# Minibinder mutations against a GIY-YIG domain-containing protein

The target is a GIY-YIG domain-containing protein from Pseudomonadota.

Target sequence: MAAGGRKFTYVVYKITFPNGKIYIGKDIGRGGHSIRYFGSWSASLVESEFTKDQLMDFTIRREILFESPDRVEVSKKEIEFIISTKANDPRYGYNRTPRLAAPLVER

Starting binder sequence: QPPPLGFPNWDDMIAEAERLPRDEAIEVLLSRADHLAAVLEVEAGYPPTPDAIASRRSERRALARVRRIVARLR

Modelled complex:
């Protein structure tokens, strides 16, 4: 039994890129929440928004927003954070799901 | 100009997961299923535009496929 461990189980993380845009992701523990794991965001999408010079000196921030041993709970939190931070709005982030609400607001 | 709506490539996601060892593939696919289920729950409240209907259909299809693959692997 892994009793009393300080090891994270499942996490929701946030990545902040140098242009201020974000990505919300979930890590189910395959990498053990290593500081070397920085998420599964689309490299080509992100890189298209920076110059070569900016990419040569490129810093991202990774924050853990939530941790739980309950896989279903973490997945629900992932979606909640995507929505609350607007990470699925291309003006603010790089997440592709959930879709933005229907275009009634933009009609 | 608003950016276009993108659909994730569910087929690529599933194919990547299926290349993992069996127990790892099950774990990843269950995580993907939980994500899709949560997405569908949120999107159920959206107005039923043609794009919303198409997106939900694609997501439901992907979820059903993921669940069938997990059942086969177990």
């Amino acid at each position: 039994m892994a009793a009393g461990g300080r090891k994270f189980t499942y996490v929701v993380y946030k990545i902040t890129f140098p242009n201020g845009k974000i990505y919300i992701g979930k890590d189910i523990g395959r990498g053990g929440h290593s500081i070397r794991y920085f998420g599964s965001w689309s490299a080509s999408l992100v890189e298209s928004e920076f110059t070569k010079d900016q990419l040569m000196d490129f810093t991202i921030r990774r924050e853990i927003l939530f941790e739980s041993p309950d896989r279903v709970e973490v997945s629900k939190k992932e979606i909640e954070f995507i929505i609350s931070t607007k990470a699925n709005d291309p003006r603010y982030g790089y997440n592709r799901t959930p879709r933005l609400a229907a275009p009634l607001v933009e009609r | 100009q608003p950016p276009p709506l993108g659909f994730p490539n569910w087929d690529d996601m599933i194919a990547e997961a299926e290349r993992l060892p069996r127990d790892e593939a099950i774990e990843v696919l269950l995580s993907r299923a939980d994500h899709l289920a949560a997405v569908l729950e949120v999107e159920a409240g959206y107005p039923p535009t043609p794009d919303a209907i198409a997106s939900r259909r694609s997501e439901r299809r992907a979820l059903a496929r993921v669940r069938r693959i997990v059942a086969r692997l177990r």

All structures and binding changes here are computed predictions, not measurements.

## Y46E

What happens when the binder's loop tyrosine becomes glutamate?

Predicted binding is weaker. Y46 lies against target R99, L100 and A101 and hydrogen-bonds to the R99 backbone. E46 offers only a salt bridge to R99, which apparently cannot replace the ring's contacts.

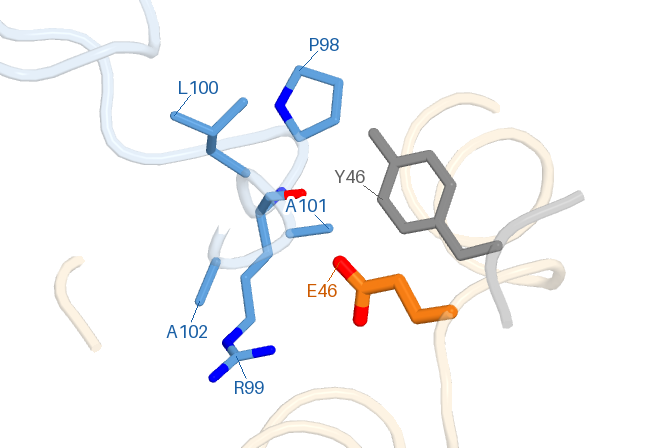
Y46E near target R99, L100 and A101, with the old side chain gray, the new one orange and target residues blue. These views use one predicted model apiece and draw its polar contacts as dashes; the text goes by what most predictions agree on, which may be fewer bonds.

## F7I/E43L

How does the starting design respond to branched hydrophobic residues in its first loop and second helix?

Predicted affinity falls. F7's contact with target R99 gives way to a faint one with R96. L43 only grazes target I83 and P98, and cannot make E43's hydrogen bond to the R99 backbone. The binder also shifts, and either mutation could be responsible.

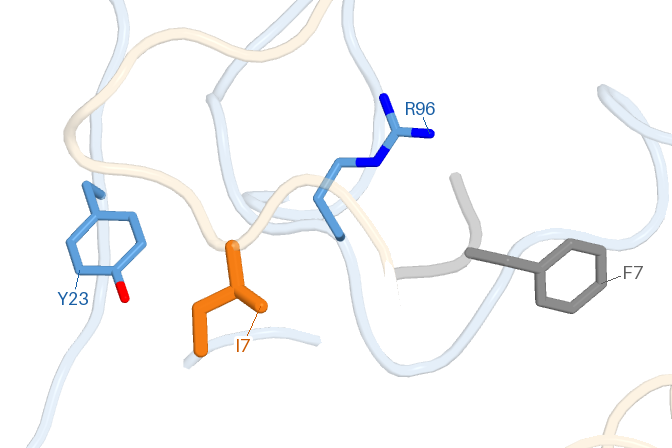
F7I near target Y23 and R96, with the old binder superimposed on the new pose.

## F7R/Y46H

What do arginine and histidine do at these loop positions?

The pair is predicted to boost binding, and this mutant becomes the best design so far. R7 leaves target R99 and just brushes R96, while H46 keeps only the A101 contact. The gain may arise elsewhere, as binder P2 settles against target P90 and R91, and binder L5 against L45. Neither mutation can be credited alone.

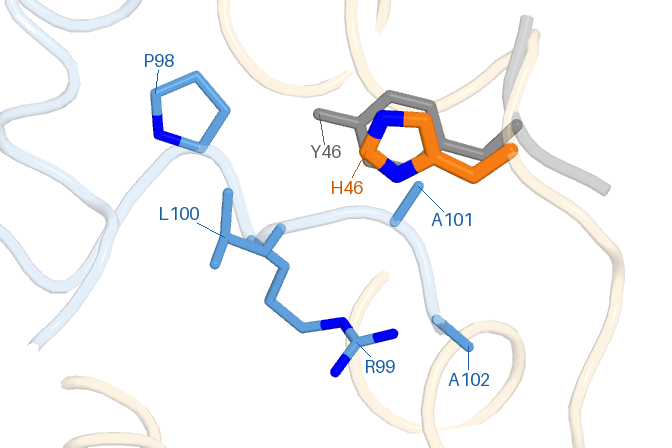
Y46H beside target residues P98 to A102.

## P8H/S55W

How do aromatic rings fare in the first loop and third helix?

Predicted binding is weaker than for the best design so far. P8 rests on target R96 and T97, whereas H8 scarcely reaches T97. W55 touches target R99, as serine already does. Binder P2 and L5 lose target P90, suggesting that the loop loosens without its rigid proline.

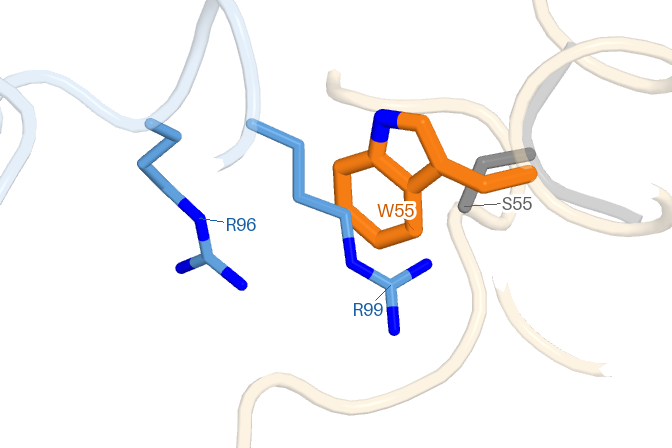
S55W near target R96 and R99.

## L30M/V42Q

What follows from placing methionine and glutamine in the second helix?

Predicted affinity falls sharply, and the mutant cannot be placed reliably on the target. Beforehand, L30 leans on target R71, and V42 on I83 and P98. A polar amide may suit that hydrophobic patch poorly, but L30M could also contribute.

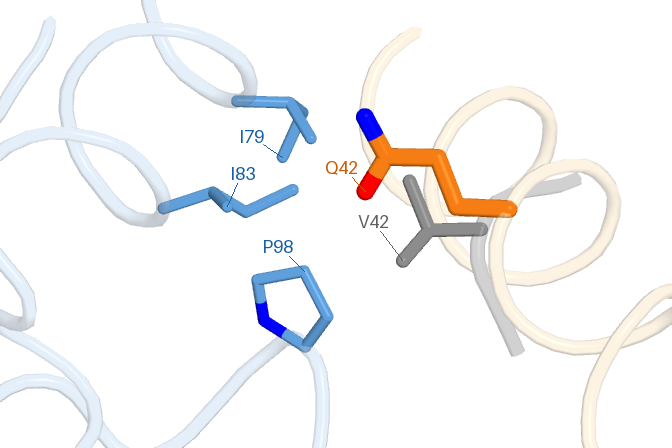
V42Q near target I79, I83 and P98, with the mutant superimposed on the earlier pose.

## T49I

What is the effect of isoleucine in the loop before the third helix?

It is predicted to diminish binding. T49 has no consistent partner, and I49 reaches target A101. However, binder P2, D34 and A38 lose target P90, V72 and I79, respectively, which may outweigh this peripheral gain.

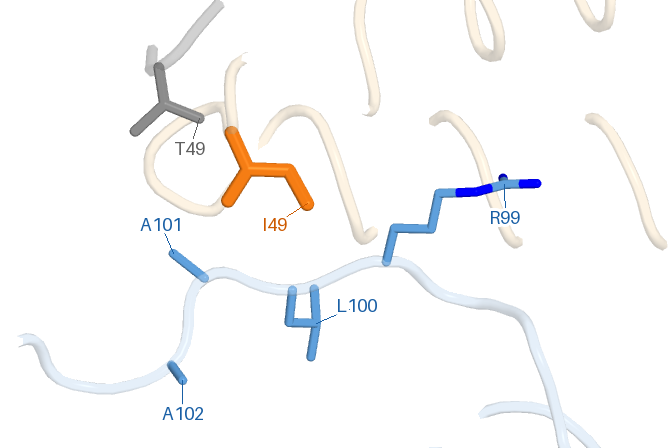
T49I beside target residues R99 to A102.

## E43Q/S55L

What if the second helix loses a charge and the third a hydroxyl?

Predicted binding is weaker. Q43 preserves the hydrogen bond to the target's R99 backbone and adds contact with P98, while L55 still touches R99. The cost may lie in binder D51 losing its salt bridge to R99, and binder W10 its contact with target T97.

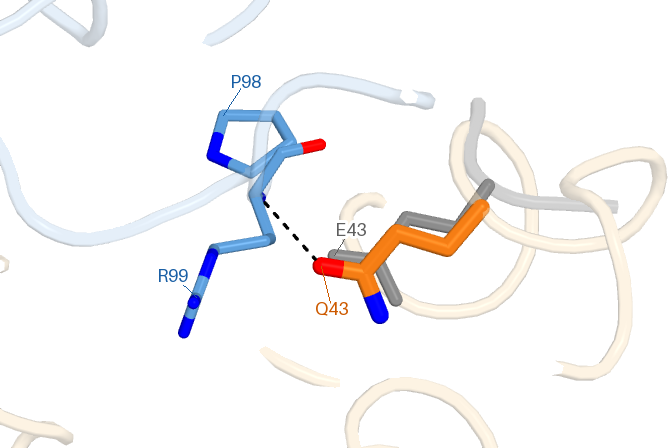
E43Q beside target P98 and R99.

## V28L/S31D

How does the second helix take a leucine and an aspartate?

Predicted affinity drops. L28 loses valine's slight contact with target I28 and R30. D31 still touches target I28, but swaps S31's hydrogen bonds to target K26, including a backbone one, for a salt bridge. That may be a poor trade, though the mutations are not separated.

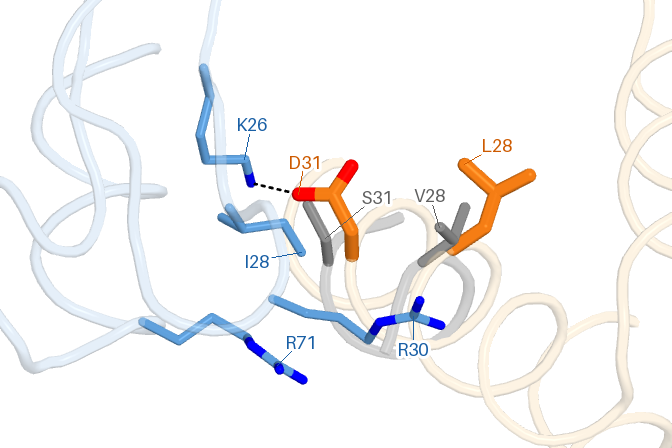
V28L/S31D near target K26, I28, R30 and R71.

## V39I

Does an extra carbon in the second helix matter here?

Predicted binding is essentially unchanged, so V39 stays. Isoleucine retains valine's contacts with target T97 and P98 and also reaches I79. The site seems to accept either branched hydrophobic side chain.

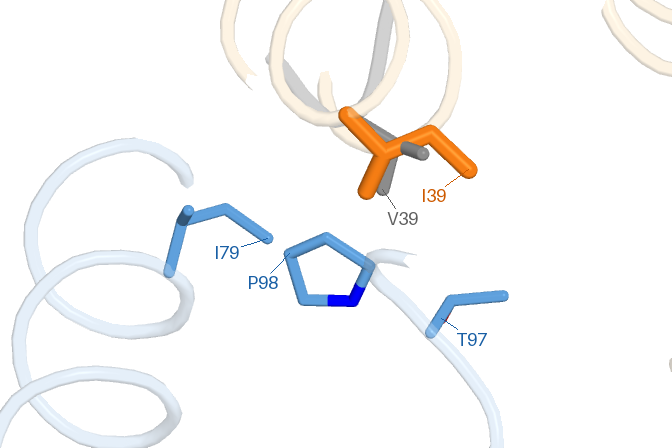
V39I among target I79, T97 and P98.

## P8L/E27F

What comes of leucine in the first loop and phenylalanine in the second helix?

The combination is predicted to diminish binding. F27 trades glutamate's contact with target F8 for Y10, I28, G29 and R30, but L8 lets go of target R96 and T97. The binder moves, and its P2 and L5 lose contacts. As with P8H, replacing the proline may unsettle the loop.

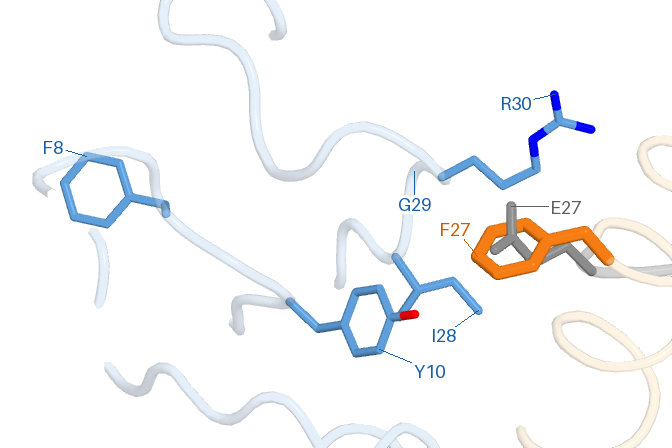
E27F near target F8, Y10, I28, G29 and R30.

## A17V

What does a larger side chain do in the first helix?

Predicted affinity falls, although neither alanine nor valine contacts the target consistently. The pose changes, with binder P2 losing target P90 and R91, and binder L5 losing L45. Valine's bulk or lower helix propensity may act indirectly through the binder's fold.

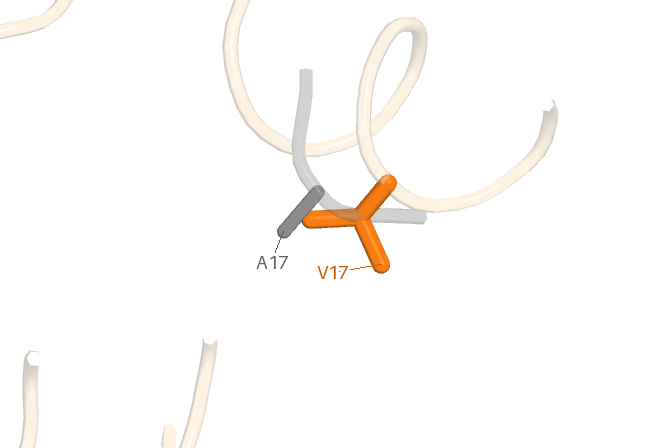
A17V, with the old binder superimposed on the new pose and no target residue close enough to draw.

## R7T

How does threonine compare with arginine in the first loop?

Predicted binding holds steady, and R7 is kept. Both residues merely brush target R96, suggesting that the arginine's charge contributes little.

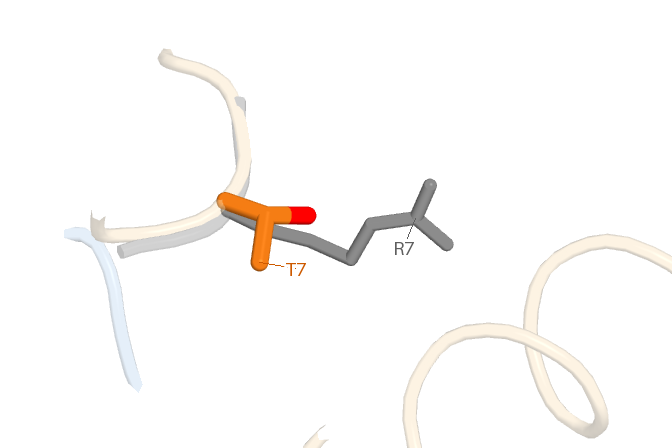
R7T, with no target residue close enough to draw.

## P2D/V42M

What happens with aspartate near the N-terminus and methionine in the second helix?

Predicted binding is weaker. D2 gives up proline's contacts with target P90 and R91, and binder L5 and P8 also lose contacts. M42 keeps target I83 but exchanges P98 for I79. Loosening of the first loop is a plausible cause, though V42M may share in it.

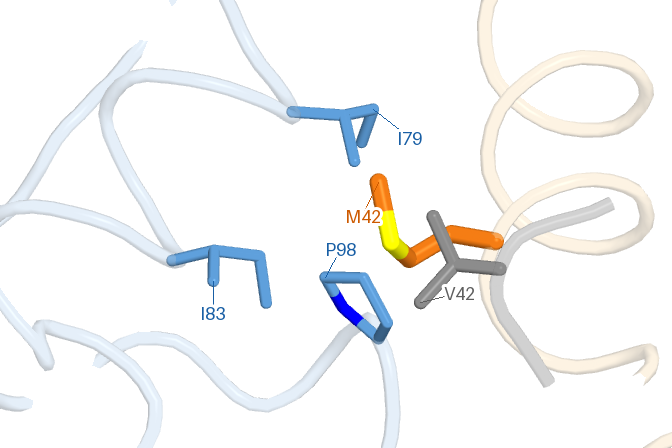
V42M near target I79, I83 and P98.

## P3I/T49Q

How do isoleucine and glutamine fare in separate loops?

Together they lower predicted affinity. I3 loses P3's light touch on target P90, while the previously unengaged position 49 reaches target A102. Binder P2, L5 and P8 all shed contacts, again hinting that the prolines hold this loop in shape.

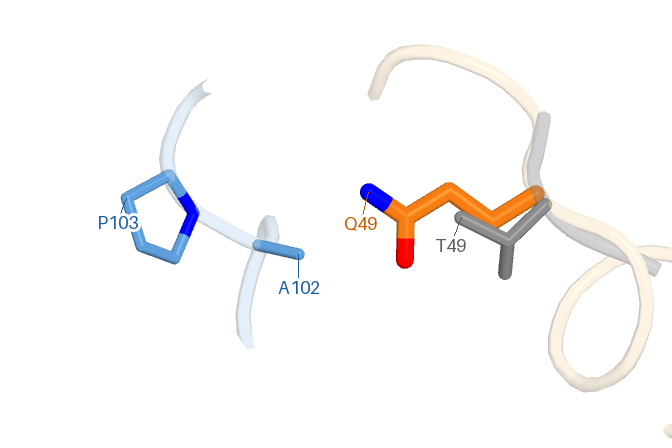
T49Q near target A102 and P103, with the old binder superimposed on the new pose.

## S55K

What does lysine do in the third helix?

It is predicted to diminish binding. Like serine, K55 touches target R99, but binder D51 loses its salt bridge to that arginine. Charge repulsion may contribute. Since the mutants carrying W55 and L55 also have weaker predicted binding, size could matter too.

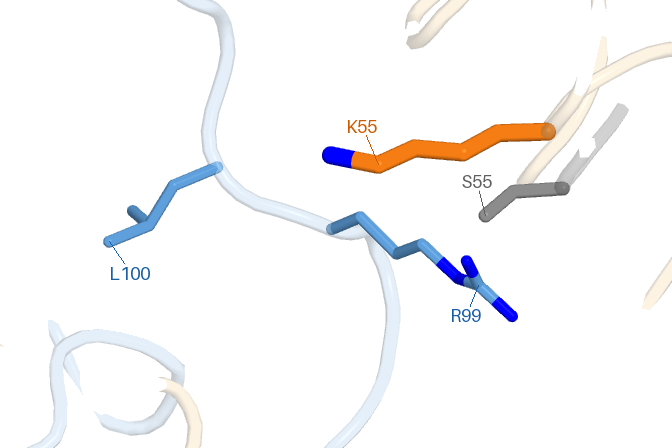
S55K beside target R99 and L100.

## S31I

How does a hydrophobic residue compare with this second-helix serine?

Predicted affinity barely moves, so S31 remains. I31 loses the side-chain hydrogen bond to target K26 and the contact with I28, but keeps the backbone bond and nestles against target Y10, K26, D27 and R71. The added packing may offset the losses.

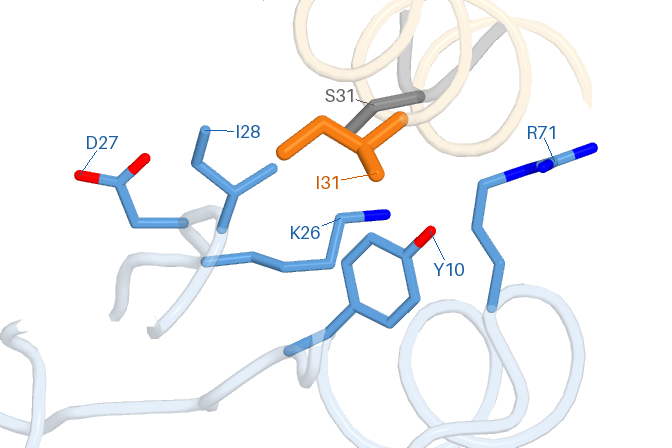
S31I among target Y10, K26, D27, I28 and R71.

## E27K

What follows from reversing this charge in the second helix?

Predicted binding is about the same, and E27 is retained. Glutamate rests against target F8, whereas lysine only skims target I28 and R71. Charge seems to matter little here.

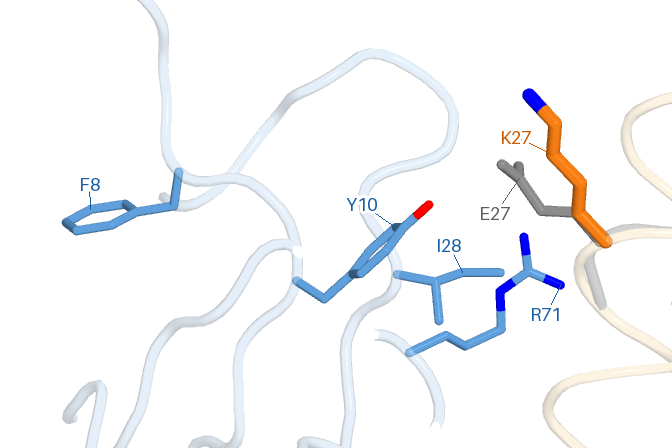
E27K near target F8, Y10, I28 and R71.

## R32M

What if this second-helix arginine becomes methionine?

Predicted affinity rises, making this mutant the best design so far. R32 has no stable target contact, but M32 lies against target F38. Its flexible, nonpolar side chain probably suits the aromatic ring better. Binder E27 also gains a salt bridge to target R71.

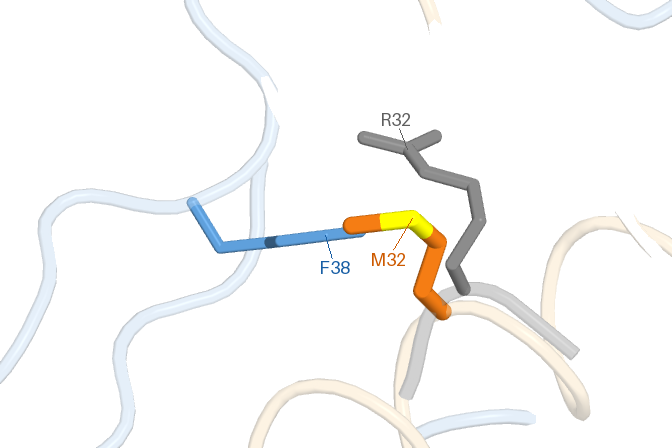
R32M beside target F38.

## L5Y/G6P

How does the first loop respond to tyrosine and proline?

Predicted binding is stronger, and both mutations are kept. In the R32M design, L5 touches target P90. Y5 fits among target L45, P90, Y94 and R96, hydrogen-bonds to the backbones of P90 and G93, and takes over G6's backbone bond to R99. P6 only grazes target R96 and R99 but may stiffen the loop. Their separate contributions are untested.

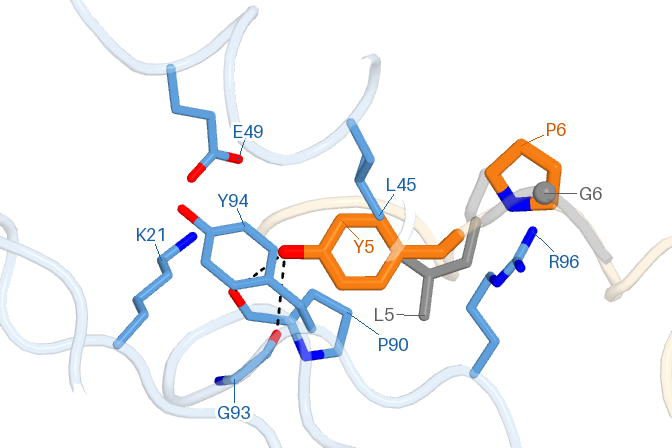
L5Y/G6P near target L45, P90, G93, Y94 and R96.

## The final design and the target's preferences

The best design overall carries L5Y/G6P/F7R/R32M/Y46H. Its predicted binding is far stronger than the starting design's, with a confidently modelled interface.

Final binder sequence: QPPPYPRPNWDDMIAEAERLPRDEAIEVLLSMADHLAAVLEVEAGHPPTPDAIASRRSERRALARVRRIVARLR

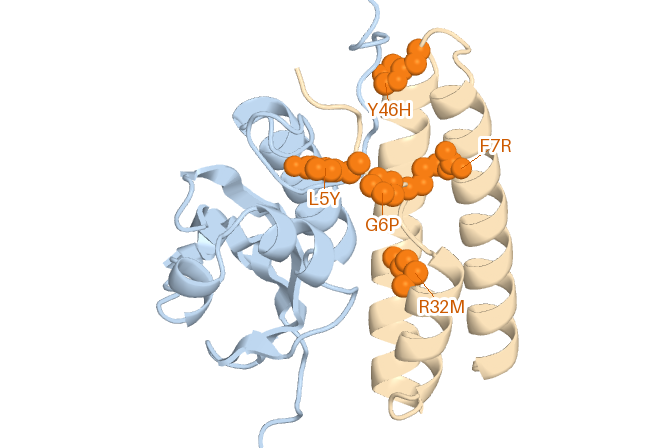
The final complex, with the target pale blue, the binder pale orange and mutated side chains as orange spheres.

The predictions favor a proline-rich first loop, with binder P2, Y5 and P8 lying along the target's loop from P90 to R99. In the second helix, they favor methionine at 32 against target F38, valine or isoleucine at 39 against T97 and P98, and valine at 42 against I83 and P98.

Polar contacts complete the modelled interface. Binder S31 bonds to target K26, though isoleucine serves about equally well. Binder D34 pairs with target R71, and binder H35 bonds to E78 and T97, but neither is tested by mutation. Target R99 is held by binder E43 and D51, with a small serine at 55 alongside.

The predictions disfavor glutamate at binder position 46, valine at 17, larger residues at 49 or 55 and, above all, L30M/V42Q. Replacing the first loop's prolines also looks costly, though that evidence comes only from double mutants.